Designing a minibinder against an Actinomycetota SCP2 domain-containing protein

A tryptophan, the only one in the target sequence, sits on a strand in the binding site, which otherwise mixes hydrophobic side chains with polar and charged ones. The target is an SCP2 domain-containing protein from Actinomycetota, possibly a single domain of it.

Target sequence: MPEDSIVIEEYLNSYLPQLIEKRLAEKTVPDMEGTSFGMQLCVEGDKSLVYGITIEDARRITVTPGGIDNPIFTMRISEDAIKPLVDFVSSFISRKQYDAVTGTKGRLDLKIGMPGDWTLPVTMVFNGAEAPQMSLSGPSADLMKIVTGEVNAPSAFMQGKIKLDGDLTFGLSLANLFV

The starting binder was a helical minibinder of 64 residues: SEKKRKYENAFFLYLAVAQKARQNGIKDKDEILDMLREKLEEYKDIFSDDDIDEIIKEFKKILN

Backbone model:
Amino acid sequence: MPEDSIVIEEYLNSYLPQLIEKRLAEKTVPDMEGTSFGMQLCVEGDKSLVYGITIEDARRITVTPGGIDNPIFTMRISEDAIKPLVDFVSSFISRKQYDAVTGTKGRLDLKIGMPGDWTLPVTMVFNGAEAPQMSLSGPSADLMKIVTGEVNAPSAFMQGKIKLDGDLTFGLSLANLFV
Amino acid sequence: SEKKRKYENAFFLYLAVAQKARQNGIKDKDEILDMLREKLEEYKDIFSDDDIDEIIKEFKKILN
């Protein structure tokens, strides 16, 4: 529906930056002066939209329709998941996460097995590098256990609960982003 | 479908909450689920009170 696409663009242009600012203002994020978290957001829906989101000093948010040059992080995600994005992005705004993202070059593809026998794809590109590349696939339930720390990722792989395909050394280097 | 979208949104909110919990040294599953409930209540345009109760119950079973 054309009206759905207009609603999404209005959300990204007007509402999203205000929400990110509110989330960042709700907590003090220490040691973020001098950082510039440049994110590229690729929204998949009836049409593909590209937006740049720059977060400076964990305080100032700039949204750039069409994207930015040289993002340190690029994410491709379904338009259906756009609303939780505010909290997801906010969870990566810390000095530890910023340093980990700026030090990472490569591509991670997630294939999340959802209830109802469908797969939710998520693509993350670090510093514009399409290689090294790894794919991680598995049921959403198993991924939740890994993020909680109930099951470590190597154990889940050894047990066949998740599948890793591609550059495993790169994949292991990503552990600091999710710990 | 609406249920599919709700689960997808709740899943991503869980990832955000769990990441924040780990950053703050919170490992207790019941505490993480309390944080998730508070976060879900911020999205009343997506989740009814019944939706939130069902999601927390389902996620508690998964994390058990």

All structures and binding effects described here were predicted by computation, and none was measured in a laboratory. Each variant made one swap in the binder and was compared with the parent sequence, meaning the best design up to that point.

1. Ala16Glu replaced a small helix 1 residue that rested against the target's Asp87. The predicted interface after this swap was far less stable. No reliable bound arrangement emerged, but a longer, negatively charged side chain would plausibly both crowd and repel that aspartate. Ala16 stayed.

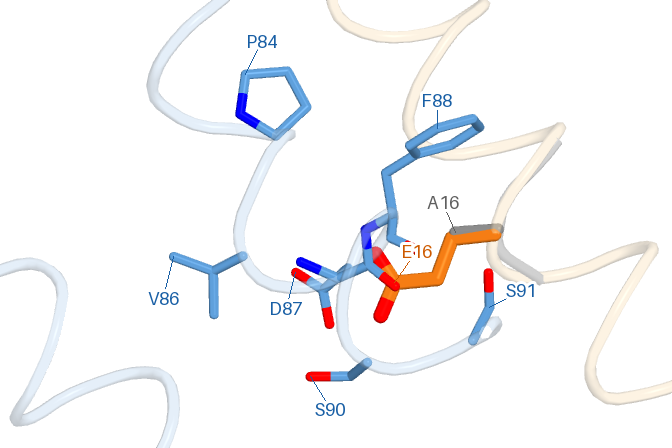
Ala16Glu overlaid on the parent's pose, with the old side chain gray, the new one orange and target residues including Pro84, Asp87 and Ser91 blue. Throughout, dashed lines are the polar contacts of just the one model drawn; the text counts only contacts that most of the models share.

2. Phe12Glu changed a helix 1 ring nestled among the target's Ile77, Ala81, Pro84, Leu120 and Val122. Next to the parent sequence, this variant was predicted to bind far worse. It could not be placed on the target with confidence. The likely cost was emptying a hydrophobic pocket and pushing a charge into it, and Phe12 was retained.

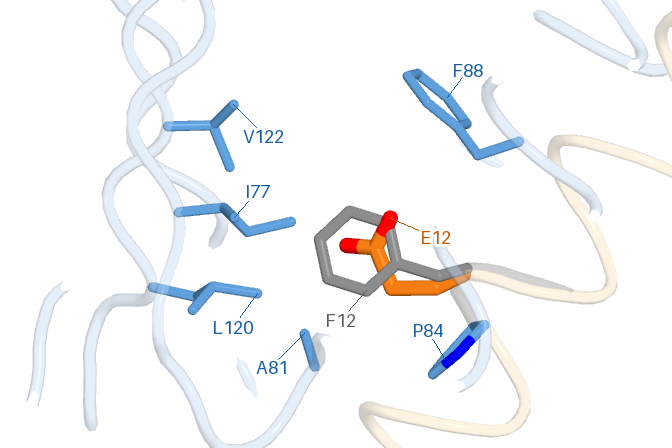
Phe12Glu overlaid on the parent's pose, among target residues including Ile77, Pro84, Leu120 and Val122.

3. Asn9Ile altered a helix 1 residue that hydrogen-bonded to the backbone of the target's Asp80 and touched Pro84. With this swap, predicted binding went down sharply. There was no trustworthy complex to inspect, though isoleucine has no side-chain group able to make that bond. The parent sequence was unchanged.

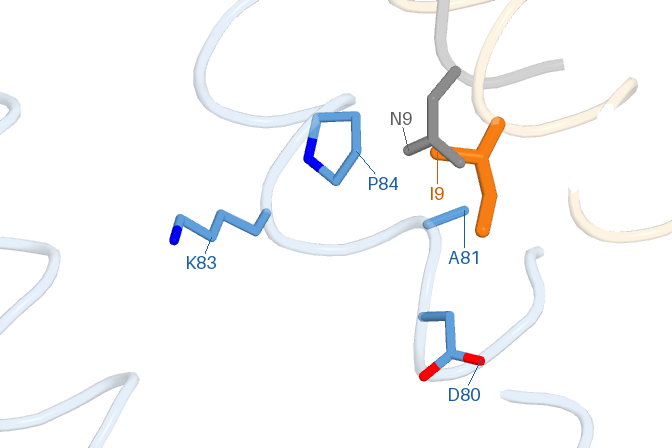
Asn9Ile beside the target's Asp80, Ala81, Lys83 and Pro84.

4. Tyr14Phe removed the hydroxyl from a helix 1 residue that lay on the target's Met144 and hydrogen-bonded to Thr148. Compared with the parent sequence, it produced tighter predicted binding. The phenylalanine contacted both target residues, and the binder's Ile32 now reached Thr148 too. Threonine offers a methyl group as well as a hydroxyl, so nonpolar contact may have been worth more here than a hydrogen bond that competes with water. Phe14 was carried forward.

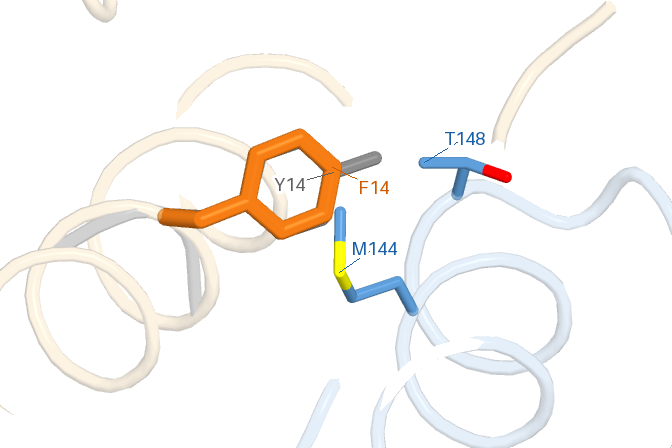
Tyr14Phe with the target's Met144 and Thr148.

5. Leu13Ile moved the branch point of a helix 1 side chain lying against the target's Pro84 and Asp87. The modelled interface was about as stable as before. Isoleucine kept only Pro84, which the binder's Tyr43 also picked up, while the binder's Arg22 lost the target's Val179. These small changes may have cancelled out, and Leu13 stayed.

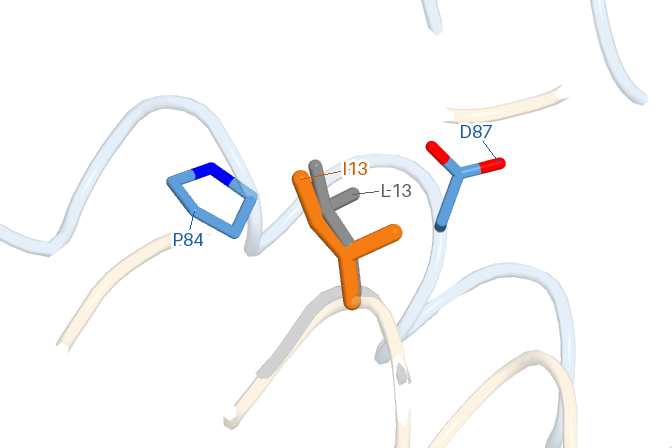
Leu13Ile with the target's Pro84 and Asp87.

6. Asn9Ile was tried again, now alongside Phe14, replacing the amide that bonded to the target's Asp80 backbone and touched Pro84. The variant was predicted to bind worse than the parent sequence and was dropped. Isoleucine still touched Pro84, which points to the missing hydrogen bond as the likely cost. Elsewhere, the binder's Phe11 gained the target's Met114, and the binder's Glu8 lost the target's Ala81.

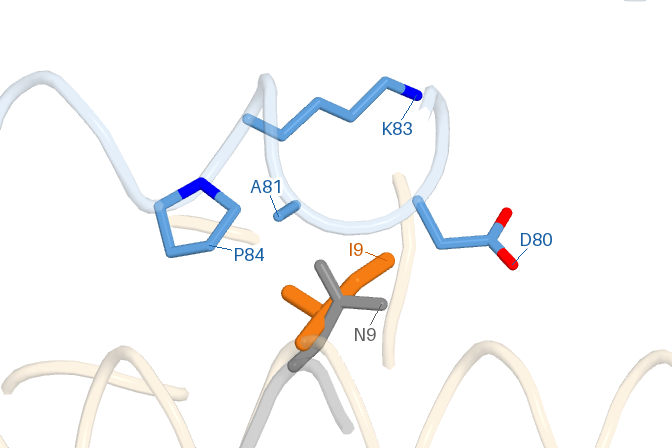
Asn9Ile near the target's Asp80, Ala81, Lys83 and Pro84.

7. Phe59Ile exchanged a helix 3 ring that leaned on the target's Met144 for a smaller, branched side chain. Computed binding fell steeply, so Phe59 remained. Isoleucine still reached Met144, but the binder's Tyr7 lost its hydrogen bond to the target's Ser140, and the binder's Ile32 left Thr148. New contacts formed with the target's Trp118 and Met114. The ring may have helped set how the whole bundle sat on the target.

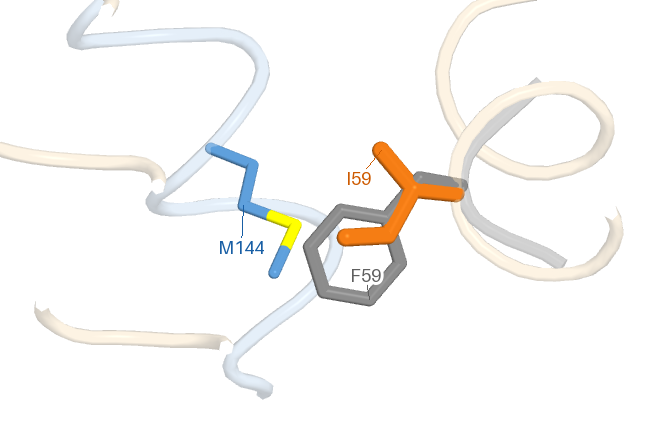
Phe59Ile with the target's Met144.

8. Gln19Asn shortened a helix 1 residue that contacted the target's Ser91, Phe92 and Phe178 and hydrogen-bonded to the backbone of Leu177. It produced roughly equivalent predicted binding. Asparagine kept Phe92 and bonded to both the side chain and backbone of Ser91, apparently making up for no longer reaching Leu177 and Phe178. The parent sequence kept Gln19.

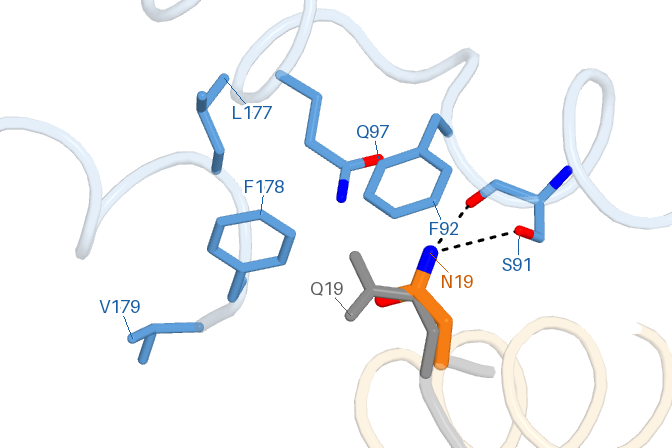
Gln19Asn among target residues including Ser91, Phe92, Leu177 and Phe178.

9. Leu13Tyr put a large ring where leucine had met the target's Pro84 and Asp87. The computed interface was far less stable, and the swap was discarded. Tyrosine touched only Pro84, but so had the tolerated isoleucine, which makes bulk the likelier problem. Neighbouring contacts shifted as though the helix had been nudged: the binder's Phe12 traded the target's Val122 for Ile112, and the binder's Ala16 traded Asp87 for Phe88.

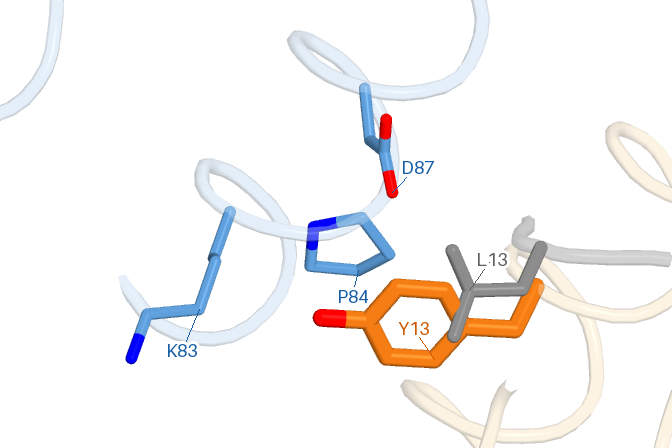
Leu13Tyr with the target's Lys83, Pro84 and Asp87.

10. Gln19Arg placed a long, positive side chain where glutamine had met the target's Ser91, Phe92, Phe178 and Leu177 backbone. Next to the parent sequence, this variant was predicted to bind better. Arginine lay against Phe92 and Phe178 while hydrogen-bonding to the target's Ser91, Gln97 and Phe178 backbone. Its reach and multiple donors probably let it tie together groups that the shorter amides could not span. Arg19 joined Phe14 in the parent sequence.

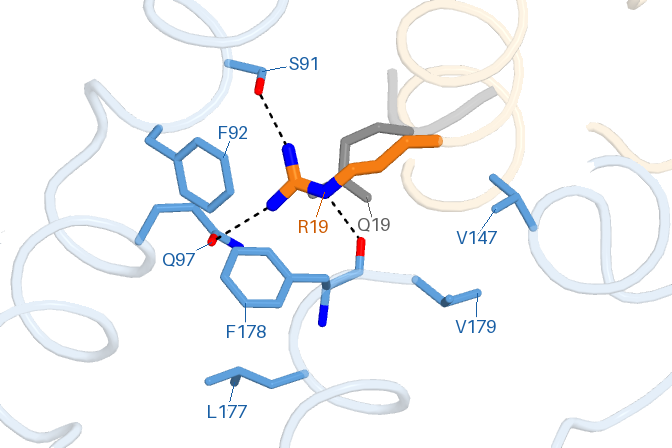
Gln19Arg among target residues including Ser91, Phe92, Gln97 and Phe178.

11. Glu8Lys reversed the charge of a helix 1 residue that touched the target's Ala81 and Leu120 and sat near the similarly negative Asp80. Predicted binding stayed about where it was. Lysine kept those contacts and added a salt bridge to Asp80, a hydrogen bond to the target's Ser78 and contact with Trp118. The contacts do not explain why this brought no gain. Glu8 stayed.

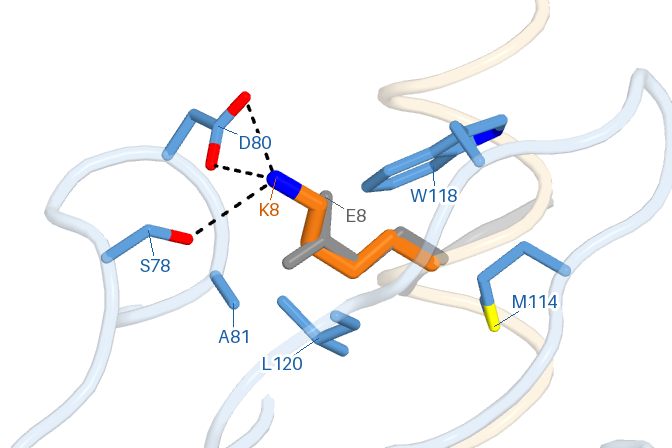
Glu8Lys among target residues including Ser78, Asp80, Trp118 and Leu120.

12. Lys4Arg changed the residue near the start of helix 1 that lay against the target's Trp118. Compared with the parent sequence, it gave about equivalent modelled binding. Arginine touched the same ring and nothing new, suggesting that either long, positive side chain served. Lys4 was kept.

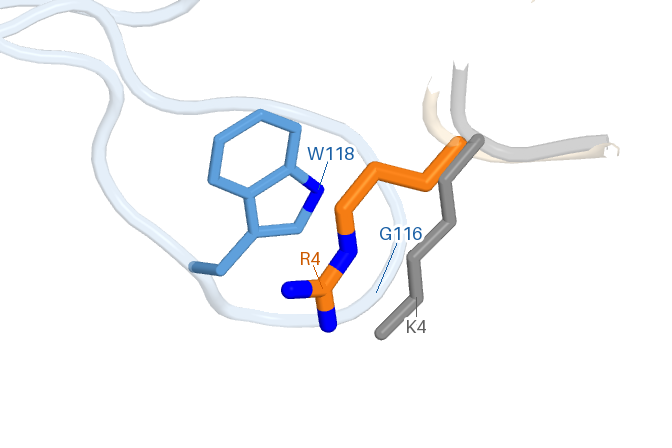
Lys4Arg with the target's Gly116 and Trp118.

13. Asn9Gly removed the side chain that bonded to the target's Asp80 backbone and touched Pro84. The predicted interface was far less stable, so Asn9 stayed. Glycine only grazed Asp80, Ala81 and Pro84. The binder's Arg5 gained a salt bridge to Asp80, but its Tyr7 lost the target's Met114, Pro115 and Ser140. Glycine's tendency to loosen helices may have compounded the loss of the hydrogen bond.

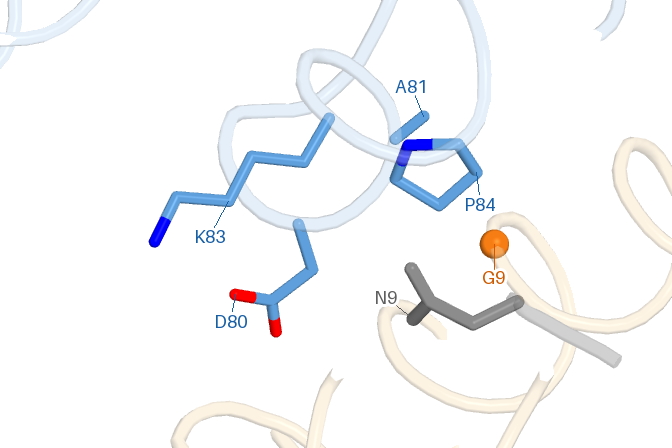
Asn9Gly with the target's Asp80, Ala81, Lys83 and Pro84.

14. Asn9Phe put an aromatic ring in place of the same amide beside the target's Asp80 and Pro84. This variant was expected to bind worse than the parent sequence and was not kept. The ring met the target's Lys83 and Pro84 without the backbone bond, and the binder's loop residues Tyr43, Asp45 and Ile46 all lost contacts with Lys83, including a salt bridge. Phenylalanine seems to have displaced useful interactions as well as removing one.

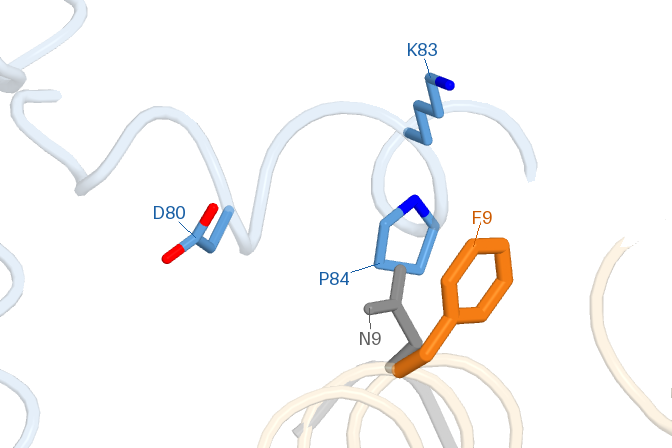
Asn9Phe with the target's Asp80, Lys83 and Pro84.

15. Phe59Ile was repeated with Arg19 present, again replacing the helix 3 ring on the target's Met144. Predicted binding went down by a wide margin, and Phe59 was retained. This time no dependable complex was obtained, consistent with the idea that the ring supported the binder's fit.

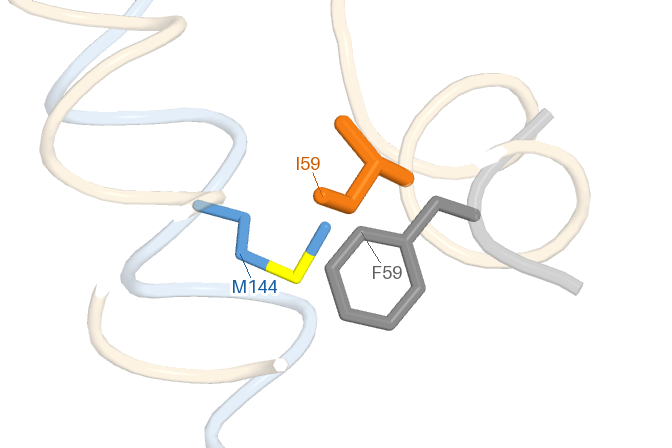
Phe59Ile overlaid on the parent's pose beside the target's Met144.

The best design carried Tyr14Phe and Gln19Arg and was predicted to bind far better than the start, with a confidently modelled interface.

Final sequence: SEKKRKYENAFFLFLAVARKARQNGIKDKDEILDMLREKLEEYKDIFSDDDIDEIIKEFKKILN

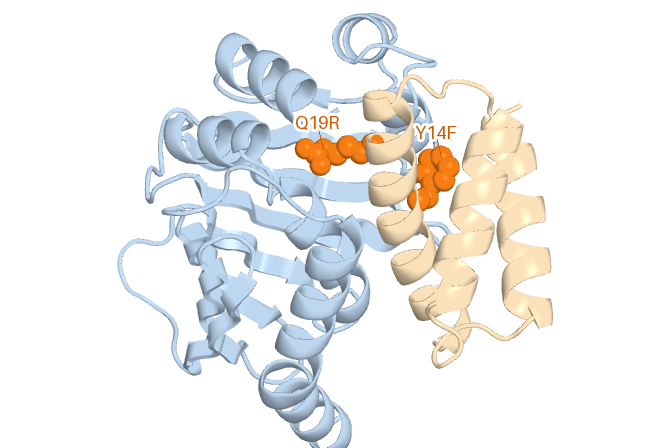
The whole final complex, with the target pale blue, the binder pale orange and the side chains from Tyr14Phe and Gln19Arg as orange spheres.

For this target, the predictions favored a hydrophobic face on helix 1 with well-placed hydrogen bonds on either side. The binder's Phe12 filled the pocket around the target's Ile77 and Leu120, while phenylalanines at binder positions 14 and 59 covered the target's Met144. Binder position 9 did best with asparagine bonded to the target's Asp80 backbone, and position 19 with arginine spanning the target's Ser91, Gln97 and Phe178. Position 13 accepted leucine or isoleucine, position 8 glutamate or lysine, and position 4 lysine or arginine. The predictions argued against glutamate at 12 or 16, tyrosine at 13, isoleucine at 59, and giving up the hydrogen bond at 9.